The target was an ABC transporter from Thermoplasmatales, possibly a single domain of it.

Target sequence: MIEIKNVDKYYIKKGILKRDVFYALKDVNISFYPGKIYSIFGKSGSGKTTLANIISGYKKPDKGSVLYKNGIKIRYVFQDPYISLNITKDVKWHIETSAGLNNIDLNYAWYIFNSTGLDKDLYEYRSVESLSGGERQLLAFAMAYLQKPDVIVLDEAFSYLDTLNLRRVFEVLKRTKNNILYIYFDNDINRCLFLSDFIYVLNNGSLVESGTPDMMIKNPGAFMRNIIEKMPDYRKRI

Starting minibinder sequence: MFTEEQLEQARAKAEKAAKENFGDLEKQGYELKIEQDDNPNATVFTYSNDDKVIKVRVAADEDGDLFWFFILD

Computed backbone of the complex, before any changes:
């Protein structure tokens, strides 16, 4: 569905000399296929946001190519969705206006909203301004879903959720992955292991490891071994 | 379809959203392309330069209130 082939992305730092080149991504190769949830795991500064922007078409690679299935629709859910929401409007306006513009049945639109763990009867008249960060993240996800995309890029999109609400939205992703390709970017390996069918590990702009959650727990590669060994024992499960 | 007044309001919203996420568009030398969306109540604003392409779909409800998304279509 999406192919990332030999992608480099670099920046020339503004300073005294024009020779300061920083590689945000270096020789990145990834293929994303329908029917799976993918995670891109990486720490701050690993190139996750740059890669998310390149996948979503917001940034052009400096070398290599991004190949898309013809007619692909991609939607991006930001970590801070506030900029995508009208703070003077309530939840009802967002859900029902989005459904109307995309010819979605209103009962189905509210079903998706409720499935994220928010109750229509409690939230529909809540203004965006009154919502928590996690509640805004769930609303933004629902709005992206209601646009009928082929791909949703989730850029630390559930970072403010507690464990219970995170499980609920993850079940929505798992239930709908046959219709939507999910590409989940996070710096929390536990979330990636719990959600994903396959994980790519990004470090200093390069892919250093990849595999299923089971493979990474039971037989981590050299880079991931230290990270897996530092996890609390109660969180080492599939 | 947007009236000229609605289009100006929608453009201002798209520029604000793009600026908040990607920085000052004028300073970065973006070209703007405006296209009618398949939905008659929406317009797509495409800002592009050598480095980036930013597409913002802006739609209006029946009262003229705007919402927007960053897209790739």
């Amino acid at each position: 569905m999406i192919e990332i082939k030999n992608v480099d992305k670099y920046y020339i730092k503004k300073g005294i000399l024009k020779r300061d080149v920083f590689y945000a991504l270096k020789d990145v190769n990834i293929s994303f296929y329908p029917g799976k949830i993918y995670s891109i795991f990486g720490k701050s500064g690993s190139g996750k946001t740059t890669l998310a922007n390149i996948i979503s078409g917001y940034k052009k690679p400096d070398k290599g190519s991004v190949l898309y299935k013809n007619g692909i629709k991609i939607r991006y859910v930001f970590q801070d969705p506030y900029i995508s929401l009208n703070i003077t409007k309530d939840v009802k306006w967002h859900i029902e206006t989005s459904a109307g513009l995309n010819n979605i049945d209103l009962n189905y639109a509210w079903y998706i909203f409720n499935s994220t763990g928010l109750d229509k009867d409690l939230y529909e008249y809540r203004s965006v301004e009154s919502l928590s960060g996690g509640e805004r993240q769930l609303l933004a996800f629902a709005m992206a879903y209601l646009q009928k995309p082929d791909v949703i890029v989730l850029d630390e999109a559930f970072s403010y959720l507690d464990t219970l609400n995170l499980r609920r939205v993850f079940e929505v992703l798992k239930r709908t992955k046959n219709n939507i390709l999910y590409i989940y970017f996070d710096n929390d390996i536990n979330r990636c292991l719990f959600l994903s069918d396959f994980i790519y590990v990004l470090n200093n702009g390069s892919l250093v490891e990849s595999g299923t959650p089971d493979m990474m727990i039971k037989n981590p590669g050299a880079f991931m071994r230290n990270i897996i060994e530092k996890m609390p024992d109660y969180r080492k499960r599939i | 379809m947007f009236t000229e007044e609605q289009l100006e309001q929608a453009r201002a919203k798209a520029e604000k959203a793009a600026k908040e996420n990607f920085g000052d568009l004028e300073k970065q030398g973006y070209e703007l392309k405006i296209e009618q969306d398949d939905n008659p109540n929406a317009t797509v604003f495409t800002y592009s330069n050598d480095d980036k392409v930013i597409k913002v779909r802006v739609a209006a409800d029946e009262d003229g209130d705007l919402f927007w998304f960053f897209i790739l279509d």

All structures and effects reported here were computed rather than measured, and real binding may differ.

## Mutant 1: N49Q, F69Y

In the starting binder, Asn49 made a backbone hydrogen bond to target Lys60, and Phe69 packed against target Met143 and Gln147. Predicted affinity decreased. The mutant could not be placed reliably on the target, leaving the cause unclear, and the starting sequence remained the working design.

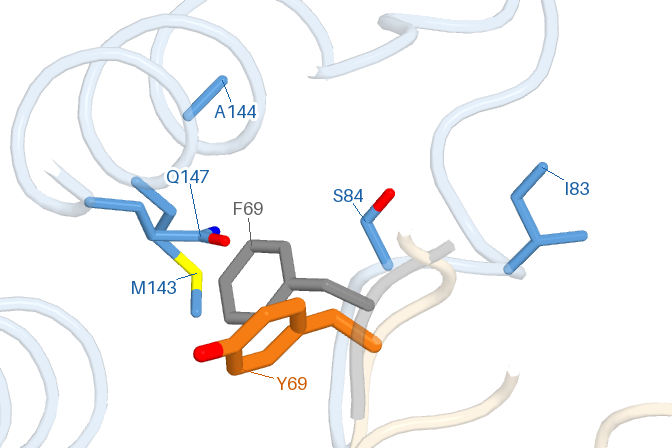
F69Y near target Met143 and Gln147, with the old side chain gray, the new one orange and target residues blue. Dashes in these pictures mark polar contacts in a single prediction; the description keeps to bonds found in a majority of the models.

## Mutant 2: N49Q, I71Q

N49Q was paired with an edit at loop residue Ile71, which rested on target Arg75 and made a backbone hydrogen bond to target Tyr58. The result was a predicted loss, with an uncertain binding mode. Glutamine may have replaced the nonpolar contact poorly, although N49Q could equally have been responsible.

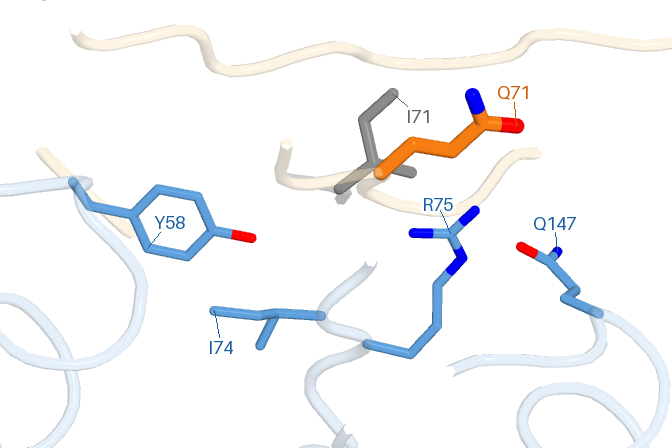
I71Q beside target Tyr58, Ile74 and Arg75.

## Mutant 3: N39W, L72I

Asn39 hydrogen-bonded to the backbone of target Leu101. Leu72 packed against target Ser56, Tyr68 and Ile74, pairing backbones with the last. Predicted affinity decreased, and no dependable complex emerged. Either tryptophan's bulk or isoleucine's earlier branching might have disturbed these loop contacts.

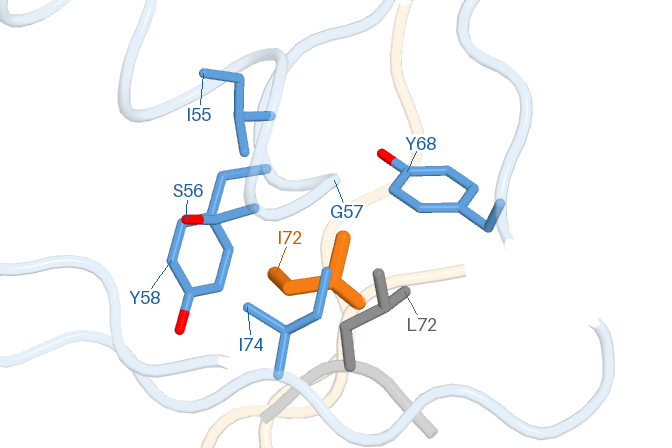
L72I, superposed on the working design's pose, near target Ser56, Tyr68 and Ile74.

## Mutant 4: F69I, F70V

Both edits replaced rings in the binder's fourth strand: Phe69, facing target Met143 and Gln147, and Phe70, lying against target Tyr58, Phe78 and Ile83. A predicted loss followed. The pose was unreliable, but valine was plausibly too short to cover that hydrophobic patch.

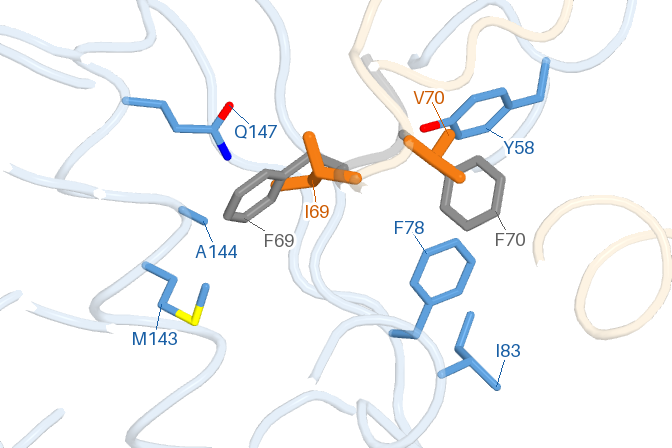
F69I and F70V, superposed on the working design's pose, near target Phe78, Ile83, Met143 and Gln147.

## Mutant 5: K52I, V53E

In the third strand, Lys52 lay against target Lys59, while Val53 paired its backbone with target Tyr58. Predicted affinity decreased, without a trustworthy pose. Glutamate favors strands less than valine does and may have weakened the pairing.

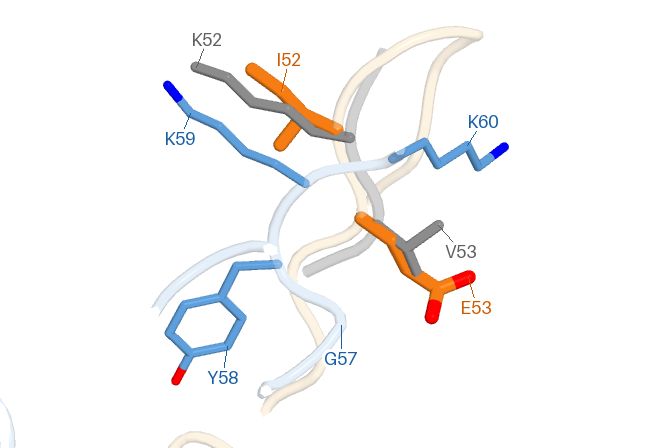
V53E and K52I alongside target Tyr58, Lys59 and Lys60.

## Mutant 6: N41K, D51E, F70L

Asn41 only grazed target Leu101, Asp51 formed a salt bridge with target Lys9, and Phe70 covered target Tyr58, Phe78 and Ile83. Together the edits gave a predicted loss. Removing the ring may have contributed, though the model was too uncertain to show this.

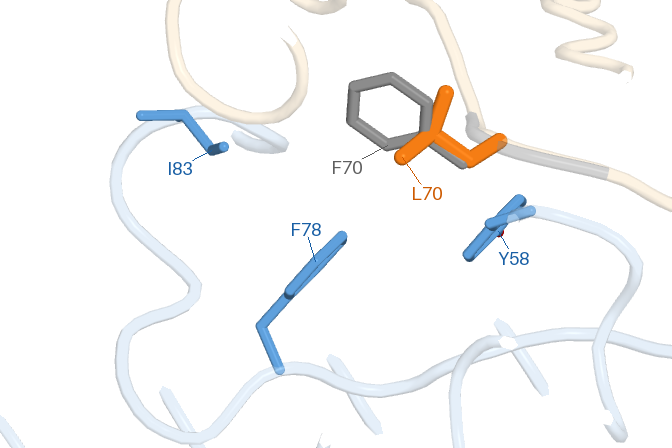
F70L facing target Tyr58, Phe78 and Ile83.

## Mutant 7: E20A, N49L, F67Y

Helix residue Glu20 brushed target Ile83, Asn49 bonded through its backbone to target Lys60, and Phe67 nestled among target Trp93, Thr97, Ser98 and Leu101. Predicted affinity decreased, and placement was doubtful. Burying tyrosine's hydroxyl could have been costly, as could the change at Asn49.

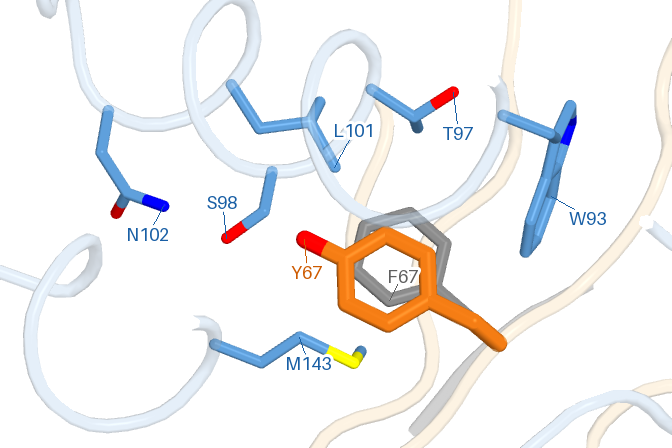
F67Y among target Trp93, Thr97, Ser98 and Leu101.

## Mutant 8: I54K, D61V

Ile54 made marginal contact with target Tyr58, whereas Asp61 both packed against and hydrogen-bonded to target Trp93. This mutant showed a predicted loss and no well-defined pose. Valine's side chain cannot form that hydrogen bond, which offered one possible explanation.

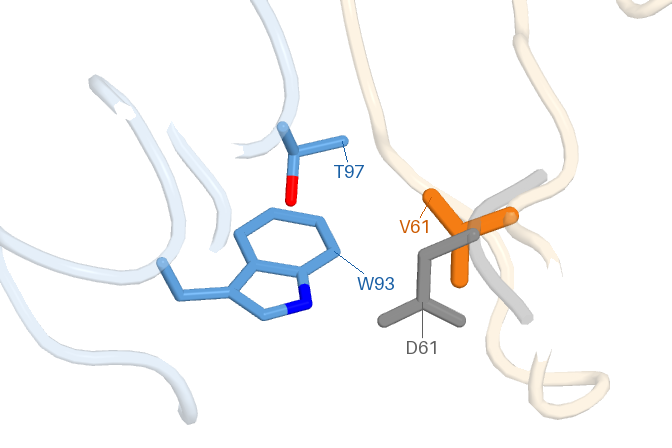
D61V beside target Trp93 and Thr97.

## Mutant 9: N49Q, D51L

Asn49 and Asp51 both made backbone hydrogen bonds to target Lys60, and Asp51 also paired with target Lys9 despite the like charge of nearby target Asp62. Predicted affinity decreased, with the complex unresolved. Leucine could not keep the salt bridge, but the shared N49Q edit prevented attribution.

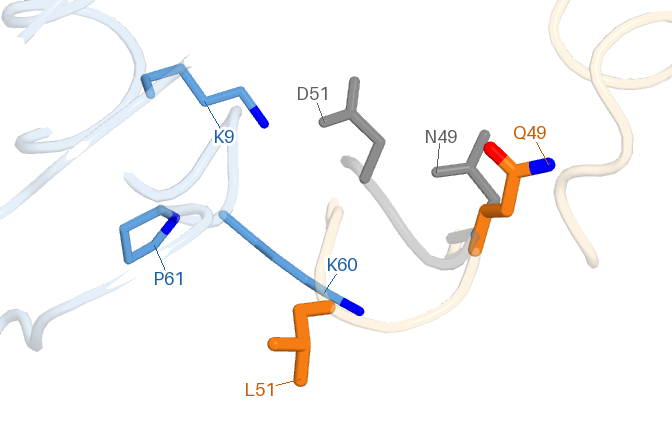
D51L and N49Q, superposed on the working design's pose, near target Lys9 and Lys60.

## Mutant 10: K52S, F69E

Lys52 sat against the like-charged target Lys59, and Phe69 against target Met143 and Gln147. The pair produced a large predicted gain and became the working design.

Ser52 hydrogen-bonded to target Lys59, and Glu69 both hydrogen-bonded to and packed against target Gln147. Binder Asp51 acquired a salt bridge to Lys59, and binder Ile54 and Leu72 settled against target Tyr58. A few contacts lapsed, including the backbone bond from binder Phe70 to Tyr58. Relief of charge repulsion and a better polar partner for Gln147 probably outweighed these, although neither edit was tested alone.

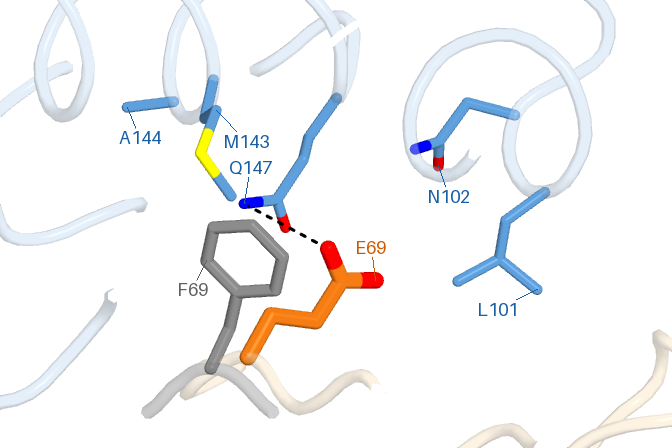
F69E near target Asn102, Met143 and Gln147.

## Mutant 11: V53I, W68L

Val53 paired backbones with target Tyr58. Trp68 hydrogen-bonded to the backbone of target Ile83 and lay along target Ser84, Leu85 and Asn86. Predicted affinity decreased, so mutant 10 was retained.

Ile53 preserved the pairing and reached target Lys60, but Leu68 scarcely met Ser84, and binder Leu66 lost its backbone bond to Asn86. This target loop likely needed tryptophan's broad ring and hydrogen-bond donor.

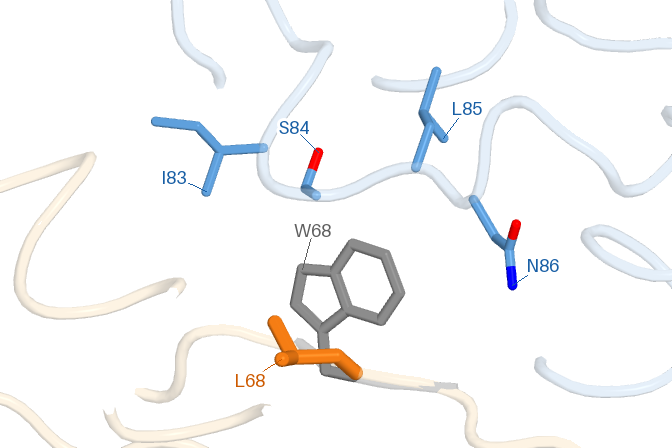
W68L beside target Ile83, Ser84, Leu85 and Asn86.

## Mutant 12: K16R, E20Q, D73R

Helix residues Lys16 and Glu20 had no persistent target contacts, while terminal Asp73 formed a salt bridge with target Arg75. Predicted affinity increased, and all three edits entered the working design.

Arg16 stayed clear of the target, and Gln20 packed against target Ile83. Arg73 gave up the salt bridge but lay across target Tyr68, Ile72 and Ile74, with a backbone hydrogen bond to Arg75. The added packing may have been worth more than the ion pair.

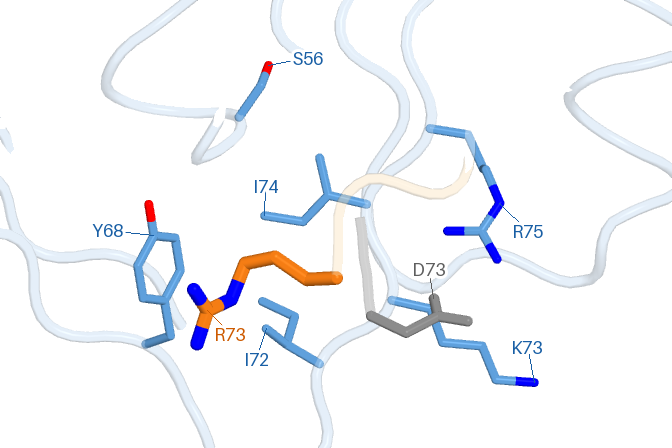
D73R near target Tyr68, Ile72, Ile74 and Arg75.

## Mutant 13: N21W, F22G

In the binder's helix, Asn21 touched target Phe78 and Ile83, and Phe22 touched target Tyr58 and Phe78. The edits brought a predicted gain and were carried forward.

Trp21 packed against target Tyr58, Tyr76 and Phe78, whereas Gly22 hardly reached Tyr58. Tryptophan apparently took over the aromatic cluster, perhaps using space vacated by the phenylalanine, so the edits may have depended on each other.

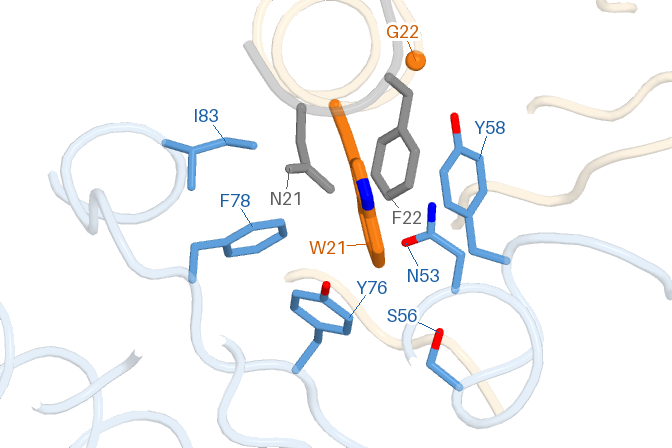
N21W and F22G near target Tyr58, Tyr76 and Phe78.

## Mutant 14: R57H, A59L, F70L

Arg57 and Ala59 both contacted target Leu101, with Arg57 also hydrogen-bonding to target Asn102. Phe70 rested on target Phe78 and Ile83. A large predicted loss resulted, and the edits were discarded.

His57 made no lasting target contact, Leu59 still met Leu101, and Leu70 kept Phe78 but lost Ile83. Shorter side chains at 57 and 70 probably left separate patches uncovered, though crowding by Leu59 could not be excluded.

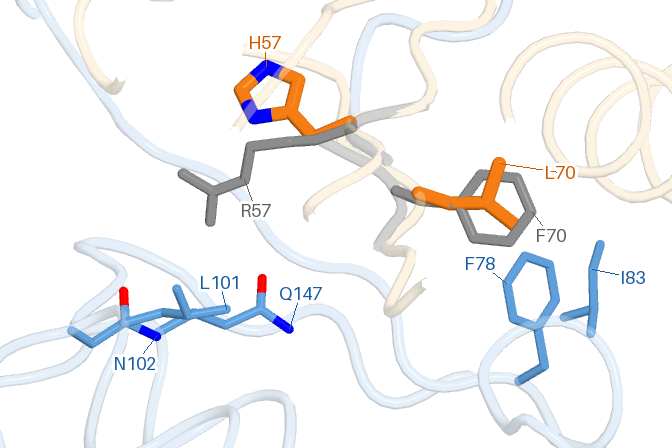
F70L and R57H with target Phe78, Ile83, Leu101 and Asn102.

## Mutant 15: Q20S, L66P

Gln20 packed against target Ile83, and Leu66 lightly touched target Asn86 and Trp93. Predicted affinity was essentially unchanged, and the working design was kept.

Ser20 still met Ile83, and Pro66 skimmed Trp93. Binder Asp65 exchanged its salt bridge with target Lys89 for a hydrogen bond to Asn86, a trade that may have balanced out.

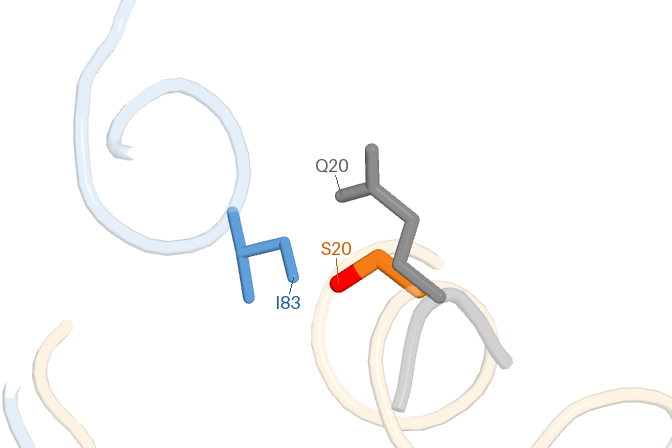
Q20S beside target Ile83.

## Mutant 16: Q20D, I54Q, R57N

Gln20 contacted target Ile83, Ile54 target Tyr58, and Arg57 target Leu101 and Asn102. Predicted affinity decreased, and the edits were not adopted.

Asp20 and Gln54 retained their partners, but Asn57 only brushed Leu101 and missed Asn102. Binder Asp50 also lost a backbone bond to target Lys60. As with histidine, insufficient reach at 57 was a plausible cause.

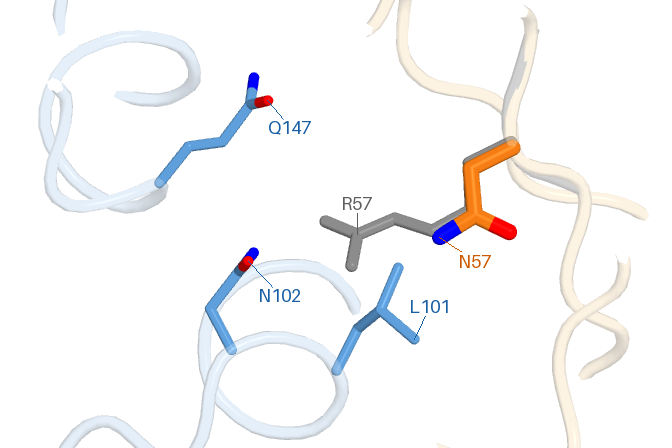
R57N near target Leu101 and Asn102.

## Final design and target preferences

Mutant 13 was the best overall, with a confidently modelled interface and a large predicted gain over the start. It carried K16R, E20Q, N21W, F22G, K52S, F69E and D73R.

Final sequence: MFTEEQLEQARAKAERAAKQWGGDLEKQGYELKIEQDDNPNATVFTYSNDDSVIKVRVAADEDGDLFWEFILR

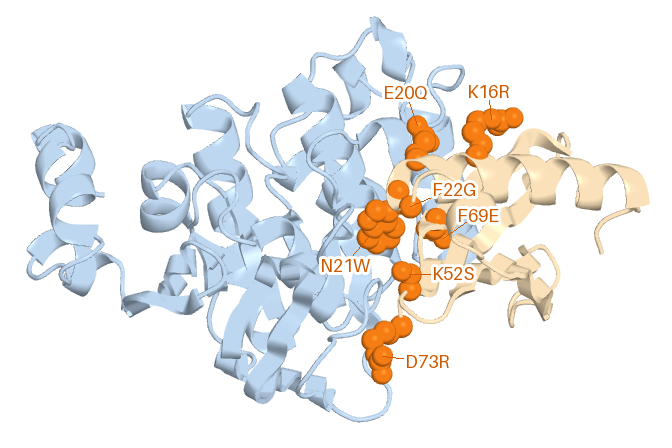
The final complex, with the target pale blue, the binder pale orange and side chains differing from the start as orange spheres.

Because edits came in groups, preferences at single positions remained inferences. The predictions favored aromatic binder residues on the target's hydrophobic patches: Trp21 against Tyr58, Tyr76 and Phe78, Phe70 against Phe78 and Ile83, Trp68 along Ile83 to Asn86, and Phe67 between Trp93, Leu101 and Met143.

They also favored matched polar groups: binder Asp51 for target Lys9 and Lys59, a small neutral Ser52 beside Lys59, and Glu69 for target Asn102 and Gln147. Long arginines suited binder position 57, reaching target Leu101 and Asn102, and position 73, lying on target Tyr68 and Ile74. Binder residues 51 and 53 held the backbone pairing with target Lys60 and Tyr58, while positions 20 and 66 tolerated some change.

The predictions argued against smaller aliphatic residues at binder positions 68 and 70, shorter side chains at 57 and, more tentatively, replacing Asn49 or placing a positive charge beside target Lys59.